Biochemist: A lysine on a strand of the bacterial thiamine biosynthesis protein ThiS meets acidic residues from both chains of our antibody Fv.

The target is: MQVNGQDHTHQEGLTLFGLLNQFGIAKERVAVMVNDQIYPAGQLEDVVLQPDDVIEIVKAMQGG

The starting antibody is: VH: EVQLQQSGAELVKPGASVKLSCKASGYTFTDYFMYWVKQRPGQGPEWIGEIDPENDNTKFNEKFKSKATLTVDKSSSTAYIQLSSLTSEDSAVYYCSSFGLNGRKFVLKNYWGQGTTLTVSS VL: DVVMTQTPKFLLVSAGDRVTITCKASQSVSRFVAWYQQKPGQSPKLLIYYASNRYTGVPDRFTGSGYGTDFTFTISAVQAEDLAVYFCQQDNYFTSTFGGGTKLEIK

Predicted structure:
């Protein structure tokens, strides 16, 4: 799985919020794209990630 | 009419510390990340680090981690960089730059201050 | 750390010429490359973000492309007011790195 162009080890059952927590990222301060699905800041949904997912994490205007 | 207004030029002696300011207006200060950038004459910019004004979280270029301290004052919408143990290598223009994605439309917004010239003279 | 290698360092061209500047990242940065213009005595101005998105108010003659490690910035027909230094920047969320710059001069 890739995060912002970098390879990241996938773990069975890893979720988006689990991934953000591993990076220490406040989920309210980012927008995320998982493949082609966009999750705006403040509207992230916790989804199960797949080994081939392409994830893009971006700094977002809206906070908590 | 967004503005990032930076503090005036500084002339300081080696070994001293200096605190530079960047006052934001025309947008919600805590919505955007604040970058600090160093630029020596005739050279490309160097990213010093960033601060999230919402929660005070910082990230640094490793080169600057022991040199720079980033803080904000939410009540005045002002970001600060403090530079310590100054040497001639710290002489440069320092920019603040705010950066944030409009989370509803994925439209990037970016603003720059006018720069503050720091001169460290022997 | 991601190193951004920008080429060329200097261009001297005539008005109306096509200009191409490249940046190569030492490791993949997906689409997270921006291009800036810095005119003499001014702060940088964002032209292109996320490799190919034109920033608000930027003329159509400025374009960007690329993904992964190889990124290109193009001015399709250079104008006299385009005299500036141009920089690429990667911002992979964790760190940010600028390219060394390209000084563009017009005959």
């Amino acid at each position: 799985m890739q995060v912002n162009g970098q390879d990241h080890t996938h773990q069975e059952g890893l979720t988006l919020f689990g991934l953000l927590n591993q990076f220490g990222i406040a989920k309210e301060r980012v927008a995320v794209m998982v493949n082609d699905q966009i999750y705006p800041a403040g509207q992230l949904e916790d989804v199960v990630l797949q080994p081939d997912d392409v994830i893009e994490i971006v700094k977002a205007m809206q906070g908590g | 009419e967004v503005q990032l207004q930076q503090s005036g030029a500084e002339l300081v002696k080696p070994g001293a510390s200096v605190k530079l300011s960047c006052k934001a207006s025309g947008y919600t200060f805590t919505d955007y990340f604040m970058y600090w950038v160093k630029q020596r004459p005739g050279q490309g910019p160097e990213w010093i680090g960033e601060i999230d004004p919402e929660n005070d979280n910082t990230k640094f270029n490793e080169k600057f981690k022991s040199k720079a301290t980033l803080t904000v004052d939410k009540s005045s919408s002002t970001a600060y960089i403090q530079l310590s143990s100054l040497t001639s290598e710290d002489s440069a223009v320092y920019y603040c730059s705010s950066f944030g994605l409009n989370g509803r439309k994925f439209v990037l917004k970016n603003y720059w201050g006018q720069g503050t010239t720091l001169t460290v003279s022997s | 750390d991601v190193v951004m290698t920008q080429t060329p360092k200097f261009l001297l061209v005539s008005a109306g010429d096509r200009v191409t500047i490249t940046c190569k990242a030492s490791q993949s940065v997906s689409r997270f490359v921006a291009w800036y213009q810095q005119k003499p005595g001014q702060s940088p101005k964002l032209l292109i973000y996320y490799a190919s998105n034109r920033y608000t108010g930027v003329p159509d003659r400025f374009t960007g492309s690329g993904y992964g490690t190889d990124f290109t910035f193009t001015i399709s027909a250079v104008q006299a007011e385009d005299l500036a230094v141009y920089f690429c920047q990667q911002d992979n969320y964790f760190t940010s790195t600028f390219g060394g710059g390209t000084k563009l001069e017009i005959k």

Structural biologist: Every structure and binding effect here is computed, not measured. Numbering is sequential along each chain, and residues without a chain label are the target's.

Biochemist: Heavy-chain Asn102 touches Met61, and light-chain Tyr93 lies against Ile25, Val30, Ile57 and Lys59. Would I regret ordering heavy-chain N102D + light-chain Y93N?

Structural biologist: Probably; predicted binding gets worse. The aspartate has no stable partner, and the asparagine keeps only Lys59. Taking a ring off that hydrophobic patch is the likely cost.

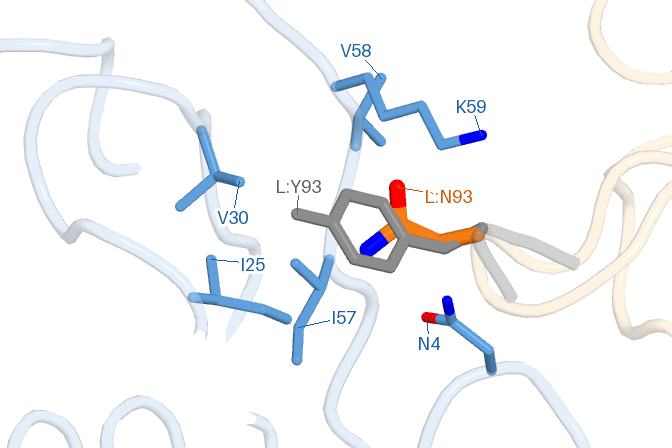
Light-chain Y93N near Ile25, Val30 and Ile57, with the old side chain gray, the new orange and target residues blue. Each close-up shows one of several predicted models, with close polar atoms joined by dashes; the text follows the consensus of the predictions, so the two can differ.

Biochemist: Heavy-chain Asp52 salt-bridges Arg29, heavy-chain Leu101 contacts Val58 and Met61's backbone, and light-chain Ser30 meets Asn4 and Glu56. Can heavy-chain D52E + heavy-chain L101I + light-chain S30R out-bind the incumbent, our starting design?

Structural biologist: No, it is predicted to fall far short. No reliable pose emerges, so contacts cannot explain why.

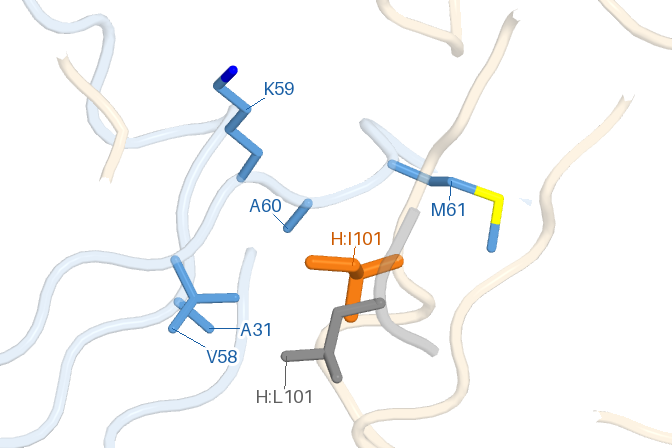
Heavy-chain L101I near Val58 and Met61.

Biochemist: Heavy-chain Asp31 grazes Arg29 and Ala60 through Gly63; light-chain Phe94 rests on Phe23. How does heavy-chain D31V + light-chain F94L affect the bound state?

Structural biologist: The modelled complex is greatly destabilised, and its geometry is too uncertain to blame either edit.

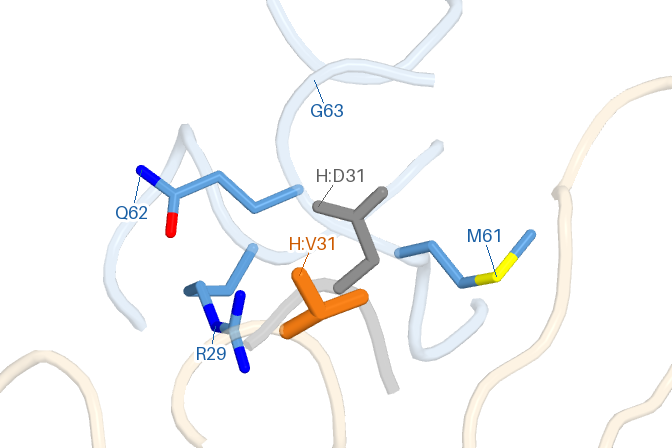
Heavy-chain D31V near Arg29, Met61 and Gln62.

Biochemist: Heavy-chain Glu50 and heavy-chain Asp52 pair with Lys59 and Arg29 respectively; light-chain Ser28 hydrogen-bonds to Gly5 and Gln6. Is the effect of heavy-chain E50Q + heavy-chain D52S + light-chain S28R positive, negative or null?

Structural biologist: Negative, by prediction. Glutamine hydrogen-bonds to Lys59, serine disengages, and arginine loses the Gly5 bond. Removing the acids probably hurts, although heavy-chain Glu54 now pairs with Arg29.

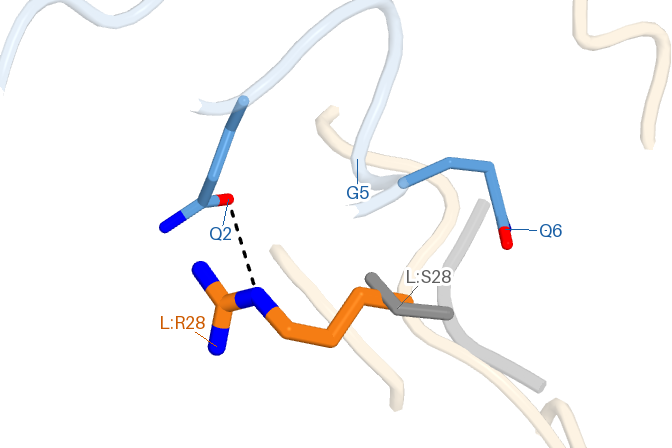
Light-chain S28R near Gly5 and Gln6.

Biochemist: Heavy-chain Asn102 touches Met61, heavy-chain Arg104 has no regular partner, and light-chain Phe32 covers Asn4, Glu56 and Val58. Would I regret heavy-chain N102D + heavy-chain R104K + light-chain F32L?

Structural biologist: No, predicted binding improves, making this the incumbent. Aspartate keeps Met61, lysine stays free, and leucine retains only Asn4, while light-chain Ser30 settles against Glu56. These contacts don't clearly explain the gain.

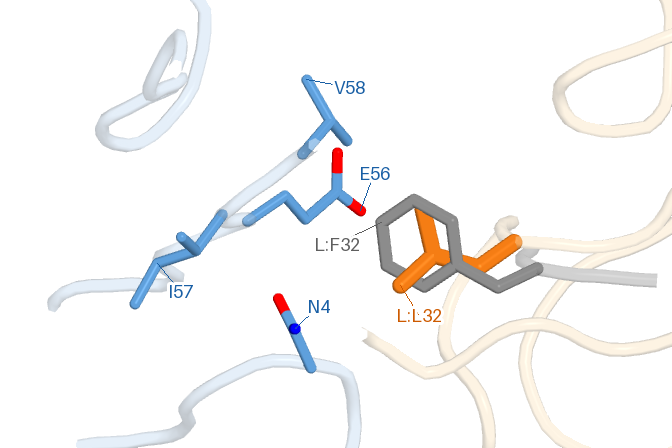
Light-chain F32L near Asn4, Glu56 and Val58.

Biochemist: Heavy-chain Tyr32 leans on Met61, and light-chain Tyr50 on Val58. Can heavy-chain Y32W + light-chain Y50V out-bind the incumbent?

Structural biologist: No, the prediction is roughly a tie, so the incumbent stays. Tryptophan keeps Met61 and valine skims Met33, suggesting neither tyrosine is indispensable.

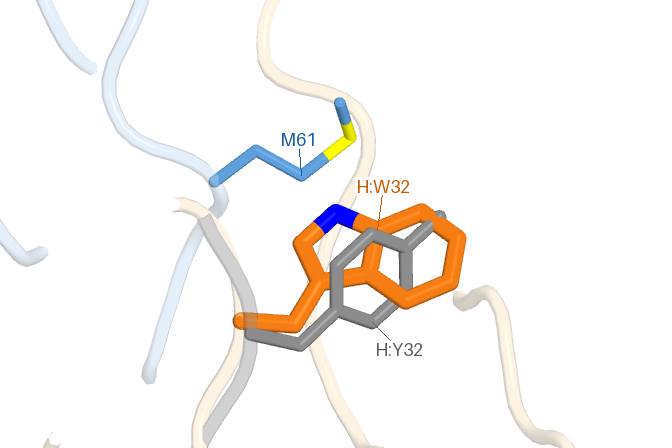
Heavy-chain Y32W beside Met61.

Biochemist: Heavy-chain Phe33 contacts Arg29 and Lys59, and heavy-chain Asp102 contacts Met61. How would you characterise the bound state after heavy-chain F33W + heavy-chain D102Y?

Structural biologist: Stabilised in the model; both edits carry forward. Tryptophan lies against Lys59, while tyrosine spans Met61, Gly63 and Gly64, hydrogen-bonding to Gly64's backbone. Either larger side chain could help by burying more surface.

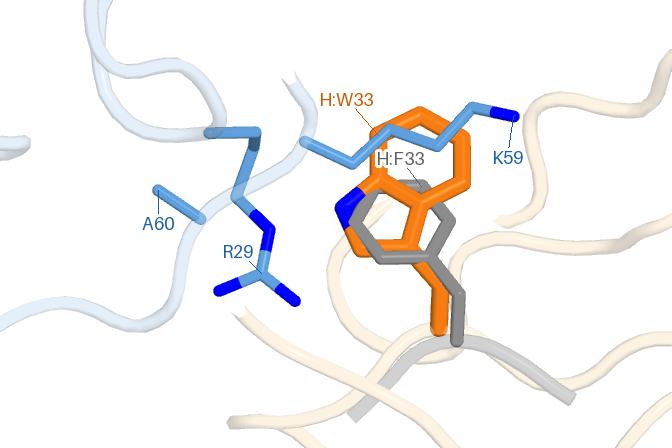
Heavy-chain F33W near Arg29, Lys59 and Ala60.

Biochemist: Heavy-chain Asp52 pairs with Arg29, and light-chain Leu32 touches Asn4. Which way does heavy-chain D52W + light-chain L32T move affinity?

Structural biologist: Sharply down, as computed. Tryptophan contacts Arg29 but cannot balance its charge, and threonine only brushes Val58. The missing salt bridge plausibly contributes.

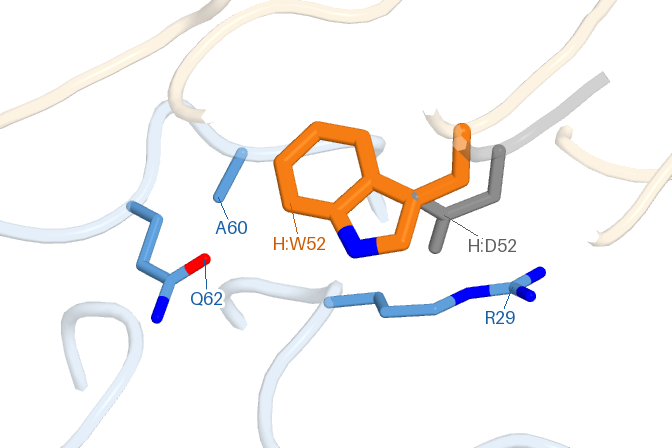
Heavy-chain D52W near Arg29.

Biochemist: Heavy-chain Trp33 touches Lys59, as does light-chain Tyr93 on its hydrophobic patch. Is heavy-chain W33F + light-chain Y93F an order I'd regret?

Structural biologist: Probably; expected binding weakens. Both rings keep their partners, adding Met61 and Val58 respectively, while heavy-chain Phe106 loses Val58. The contacts give no clear cause, though tryptophan's bulk or tyrosine's hydroxyl may matter.

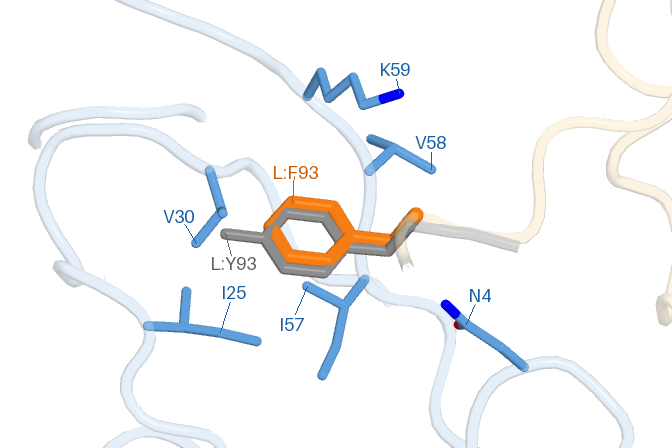
Light-chain Y93F near Ile25, Val30, Ile57 and Lys59.

Biochemist: Heavy-chain Trp33 rests on Lys59, and heavy-chain Lys104 now on Pro40. Can the heavy-chain W33Y + heavy-chain K104M variant beat the incumbent?

Structural biologist: No, its predicted binding falls short. Both contacts survive, and tyrosine adds a hydrogen bond to Arg29's backbone, but packing elsewhere on Arg29, Glu56 and Gly64 is lost. Perhaps tryptophan supports the surrounding fit better.

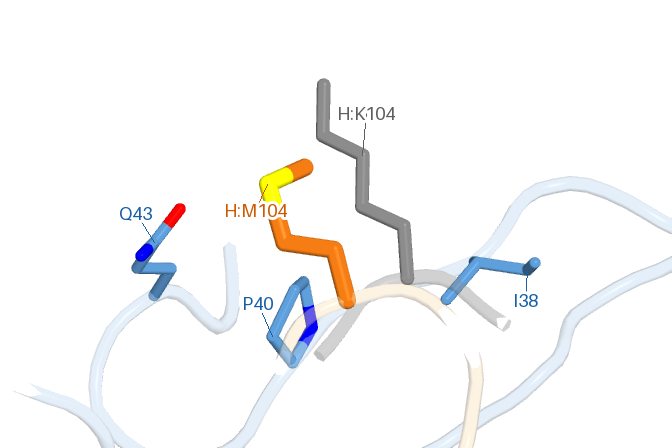
Heavy-chain K104M near Ile38, Pro40 and Gln43.

Biochemist: Heavy-chain Asp52 salt-bridges Arg29, and light-chain Phe94 meets Phe23. What does heavy-chain D52L + light-chain F94Y do to the bound state?

Structural biologist: It is strongly destabilised in the prediction. Leucine touches Arg29 without pairing, and tyrosine scarcely reaches Phe23. Heavy-chain Glu54 again takes up Arg29, apparently without making up for the losses.

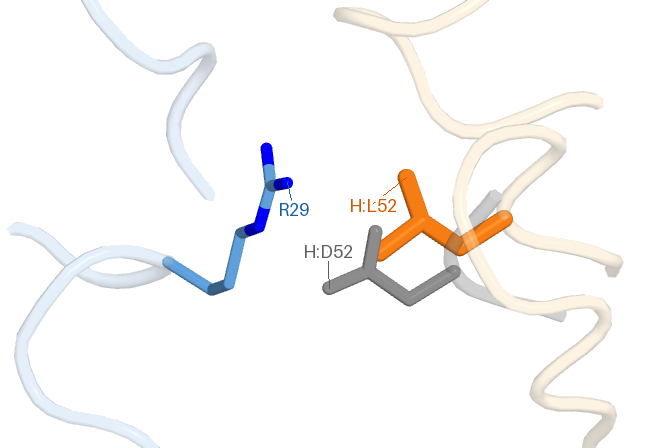
Heavy-chain D52L beside Arg29.

Biochemist: Heavy-chain Tyr102 spans Met61, Gly63 and Gly64; light-chain Leu32 touches Asn4. Is heavy-chain Y102N + light-chain L32Q positive, negative or null for affinity?

Structural biologist: Strongly negative, as modelled. Asparagine just grazes Met61, while glutamine hydrogen-bonds to Asn4 and Glu56. Those bonds may not repay the cost of stripping water from a polar group.

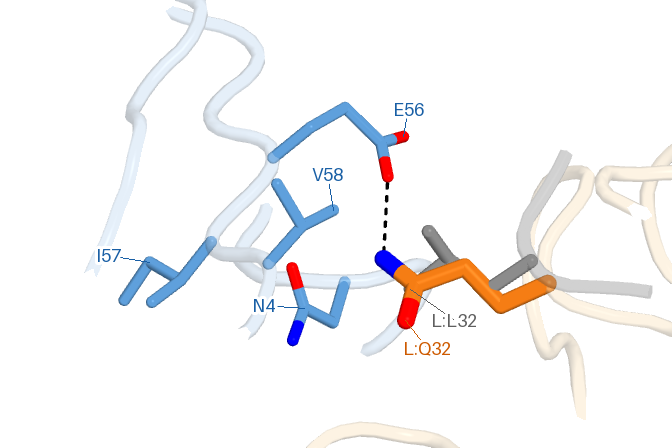
Light-chain L32Q near Asn4 and Glu56.

Biochemist: Heavy-chain Asp31 skims Arg29, Ala60 and Met61; light-chain Tyr50 now touches Met33 and hydrogen-bonds to Glu56. Would I regret heavy-chain D31Y + light-chain Y50N?

Structural biologist: Probably; computed binding worsens. The new tyrosine lies on Met61 and Gln62, but the asparagine holds nothing, a loss that may outweigh that gain.

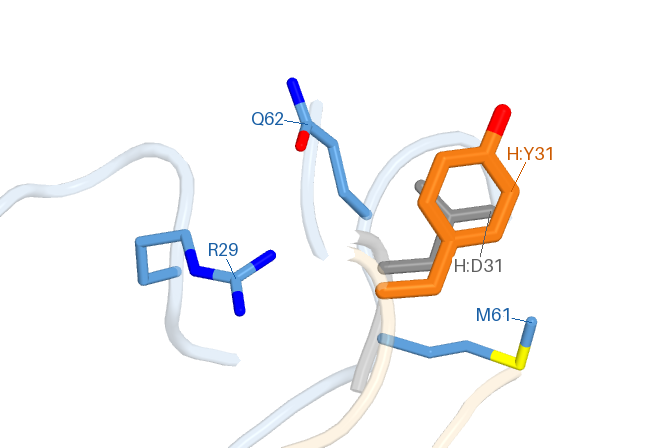
Heavy-chain D31Y near Met61 and Gln62.

Biochemist: Heavy-chain Tyr102 covers Met61 and the terminal glycines, while light-chain Tyr55 makes no lasting contact. Can heavy-chain Y102D + light-chain Y55Q out-bind the incumbent?

Structural biologist: Yes, by prediction, and it becomes the incumbent. Aspartate keeps only Met61 and glutamine stays unengaged, but heavy-chain Asp31 gains a backbone hydrogen bond with Gln62, and heavy-chain Trp33 reaches Arg29. The benefit may be indirect, through a resettling of the target's tail.

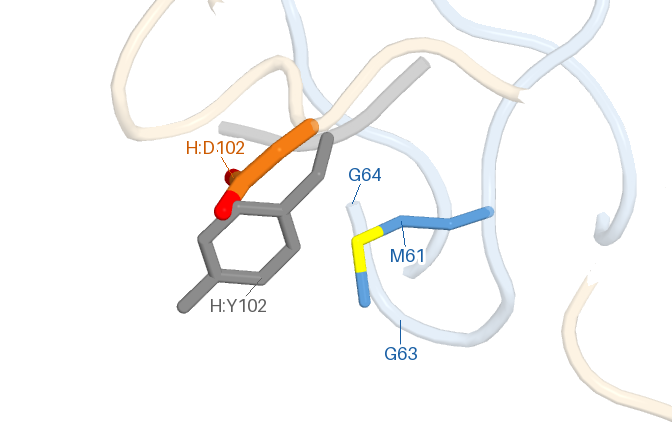
Heavy-chain Y102D near Met61, Gly63 and Gly64.

Biochemist: Heavy-chain Gly103 shares a backbone hydrogen bond with Gly64, and light-chain Asp91 pairs with Lys59. How does the bound state fare with heavy-chain G103I + light-chain D91Y?

Structural biologist: It is predicted to be much less stable. Isoleucine reaches Ala31, Ile38, Pro40 and Ala41, while tyrosine merely brushes Val58. The added packing probably cannot replace the backbone bond and salt bridge.

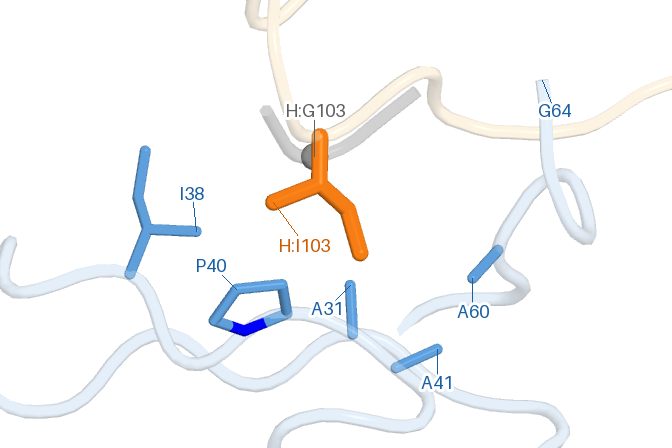
Heavy-chain G103I near Ala31, Ile38, Pro40 and Gly64.

Biochemist: Heavy-chain Tyr35 grazes Lys59, heavy-chain Gly103 holds Gly64, and light-chain Leu32 meets Asn4. Does heavy-chain Y35I + heavy-chain G103M + light-chain L32Y raise affinity, lower it or neither?

Structural biologist: It lowers predicted affinity greatly. Isoleucine loses contact, methionine meets Ala31 and Ala60, and tyrosine engages Glu56 and Val58. Hydrogen bonds to the backbones of Ala60, Gln62 and Gly64 vanish, suggesting that bulk replacing the glycine displaces the tail.

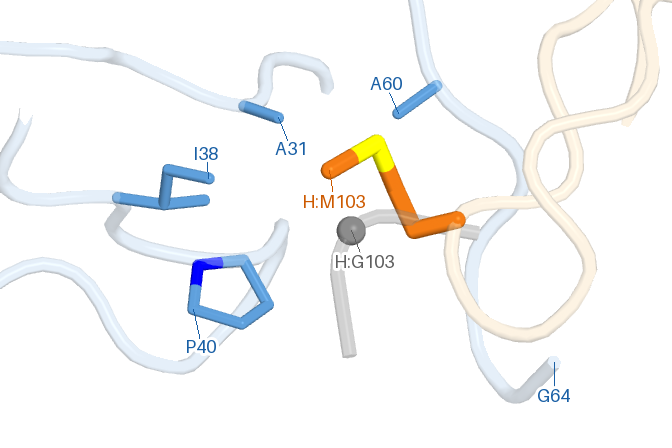
Heavy-chain G103M near Ala31, Ala60 and Gly64.

Biochemist: Heavy-chain Trp33 contacts Arg29 and Lys59 and hydrogen-bonds to Ala60's backbone; light-chain Leu32 touches Asn4. Would I regret ordering heavy-chain W33F + light-chain L32R?

Structural biologist: Probably; modelled binding is far worse. Phenylalanine keeps only Lys59, lacking tryptophan's ring NH for hydrogen bonding. Arginine keeps Asn4, pairs with Glu56 and bonds to Ile57's backbone. The smaller ring, or the cost of burying arginine, may be responsible.

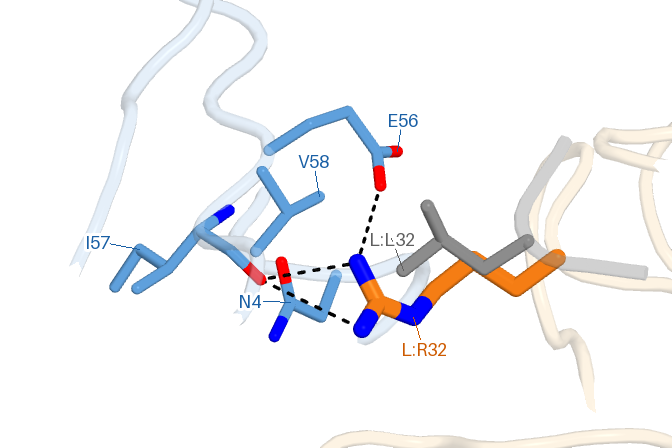
Light-chain L32R near Asn4, Glu56 and Ile57.

Biochemist: Which design comes out best overall?

Structural biologist: The one carrying heavy-chain F33W + N102D + R104K and light-chain F32L + Y55Q. It is predicted to bind far better than the start, with a confidently modelled interface.

Its sequence is: VH: EVQLQQSGAELVKPGASVKLSCKASGYTFTDYWMYWVKQRPGQGPEWIGEIDPENDNTKFNEKFKSKATLTVDKSSSTAYIQLSSLTSEDSAVYYCSSFGLDGKKFVLKNYWGQGTTLTVSS VL: DVVMTQTPKFLLVSAGDRVTITCKASQSVSRLVAWYQQKPGQSPKLLIYYASNRQTGVPDRFTGSGYGTDFTFTISAVQAEDLAVYFCQQDNYFTSTFGGGTKLEIK

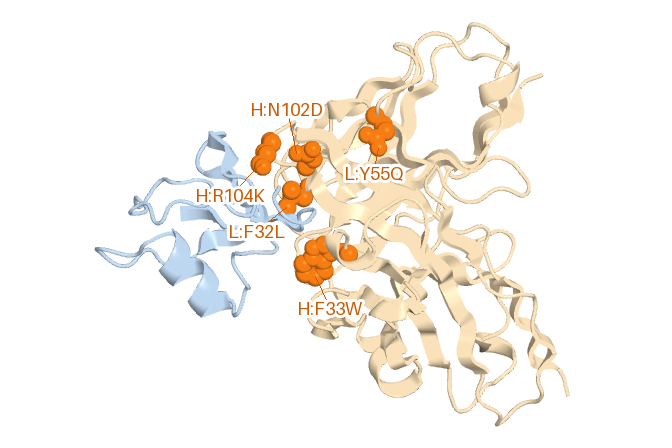
The final complex, with the target pale blue, the binder pale orange and side chains that differ from the start as orange spheres.

Biochemist: So what does this target want from a binder?

Structural biologist: The edits come in groups, so individual preferences are inferences. The predictions favor acids facing its basic residues: heavy-chain Glu50 and light-chain Asp91 at Lys59, and heavy-chain Asp52 at Arg29, with heavy-chain Trp33 against both targets of those salt bridges. They favor aromatic light-chain Tyr93 on Ile25 and Val30, light-chain Phe94 on Phe23, and modest, nonpolar light-chain Leu32 beside Asn4. The tail is held through backbone hydrogen bonds from heavy-chain Asp31, heavy-chain Leu101 and heavy-chain Gly103.

They disfavor removing the salt-bridging acids, shrinking the tryptophan, enlarging the glycine or making light-chain position 32 polar, even when the replacement adds contacts of its own.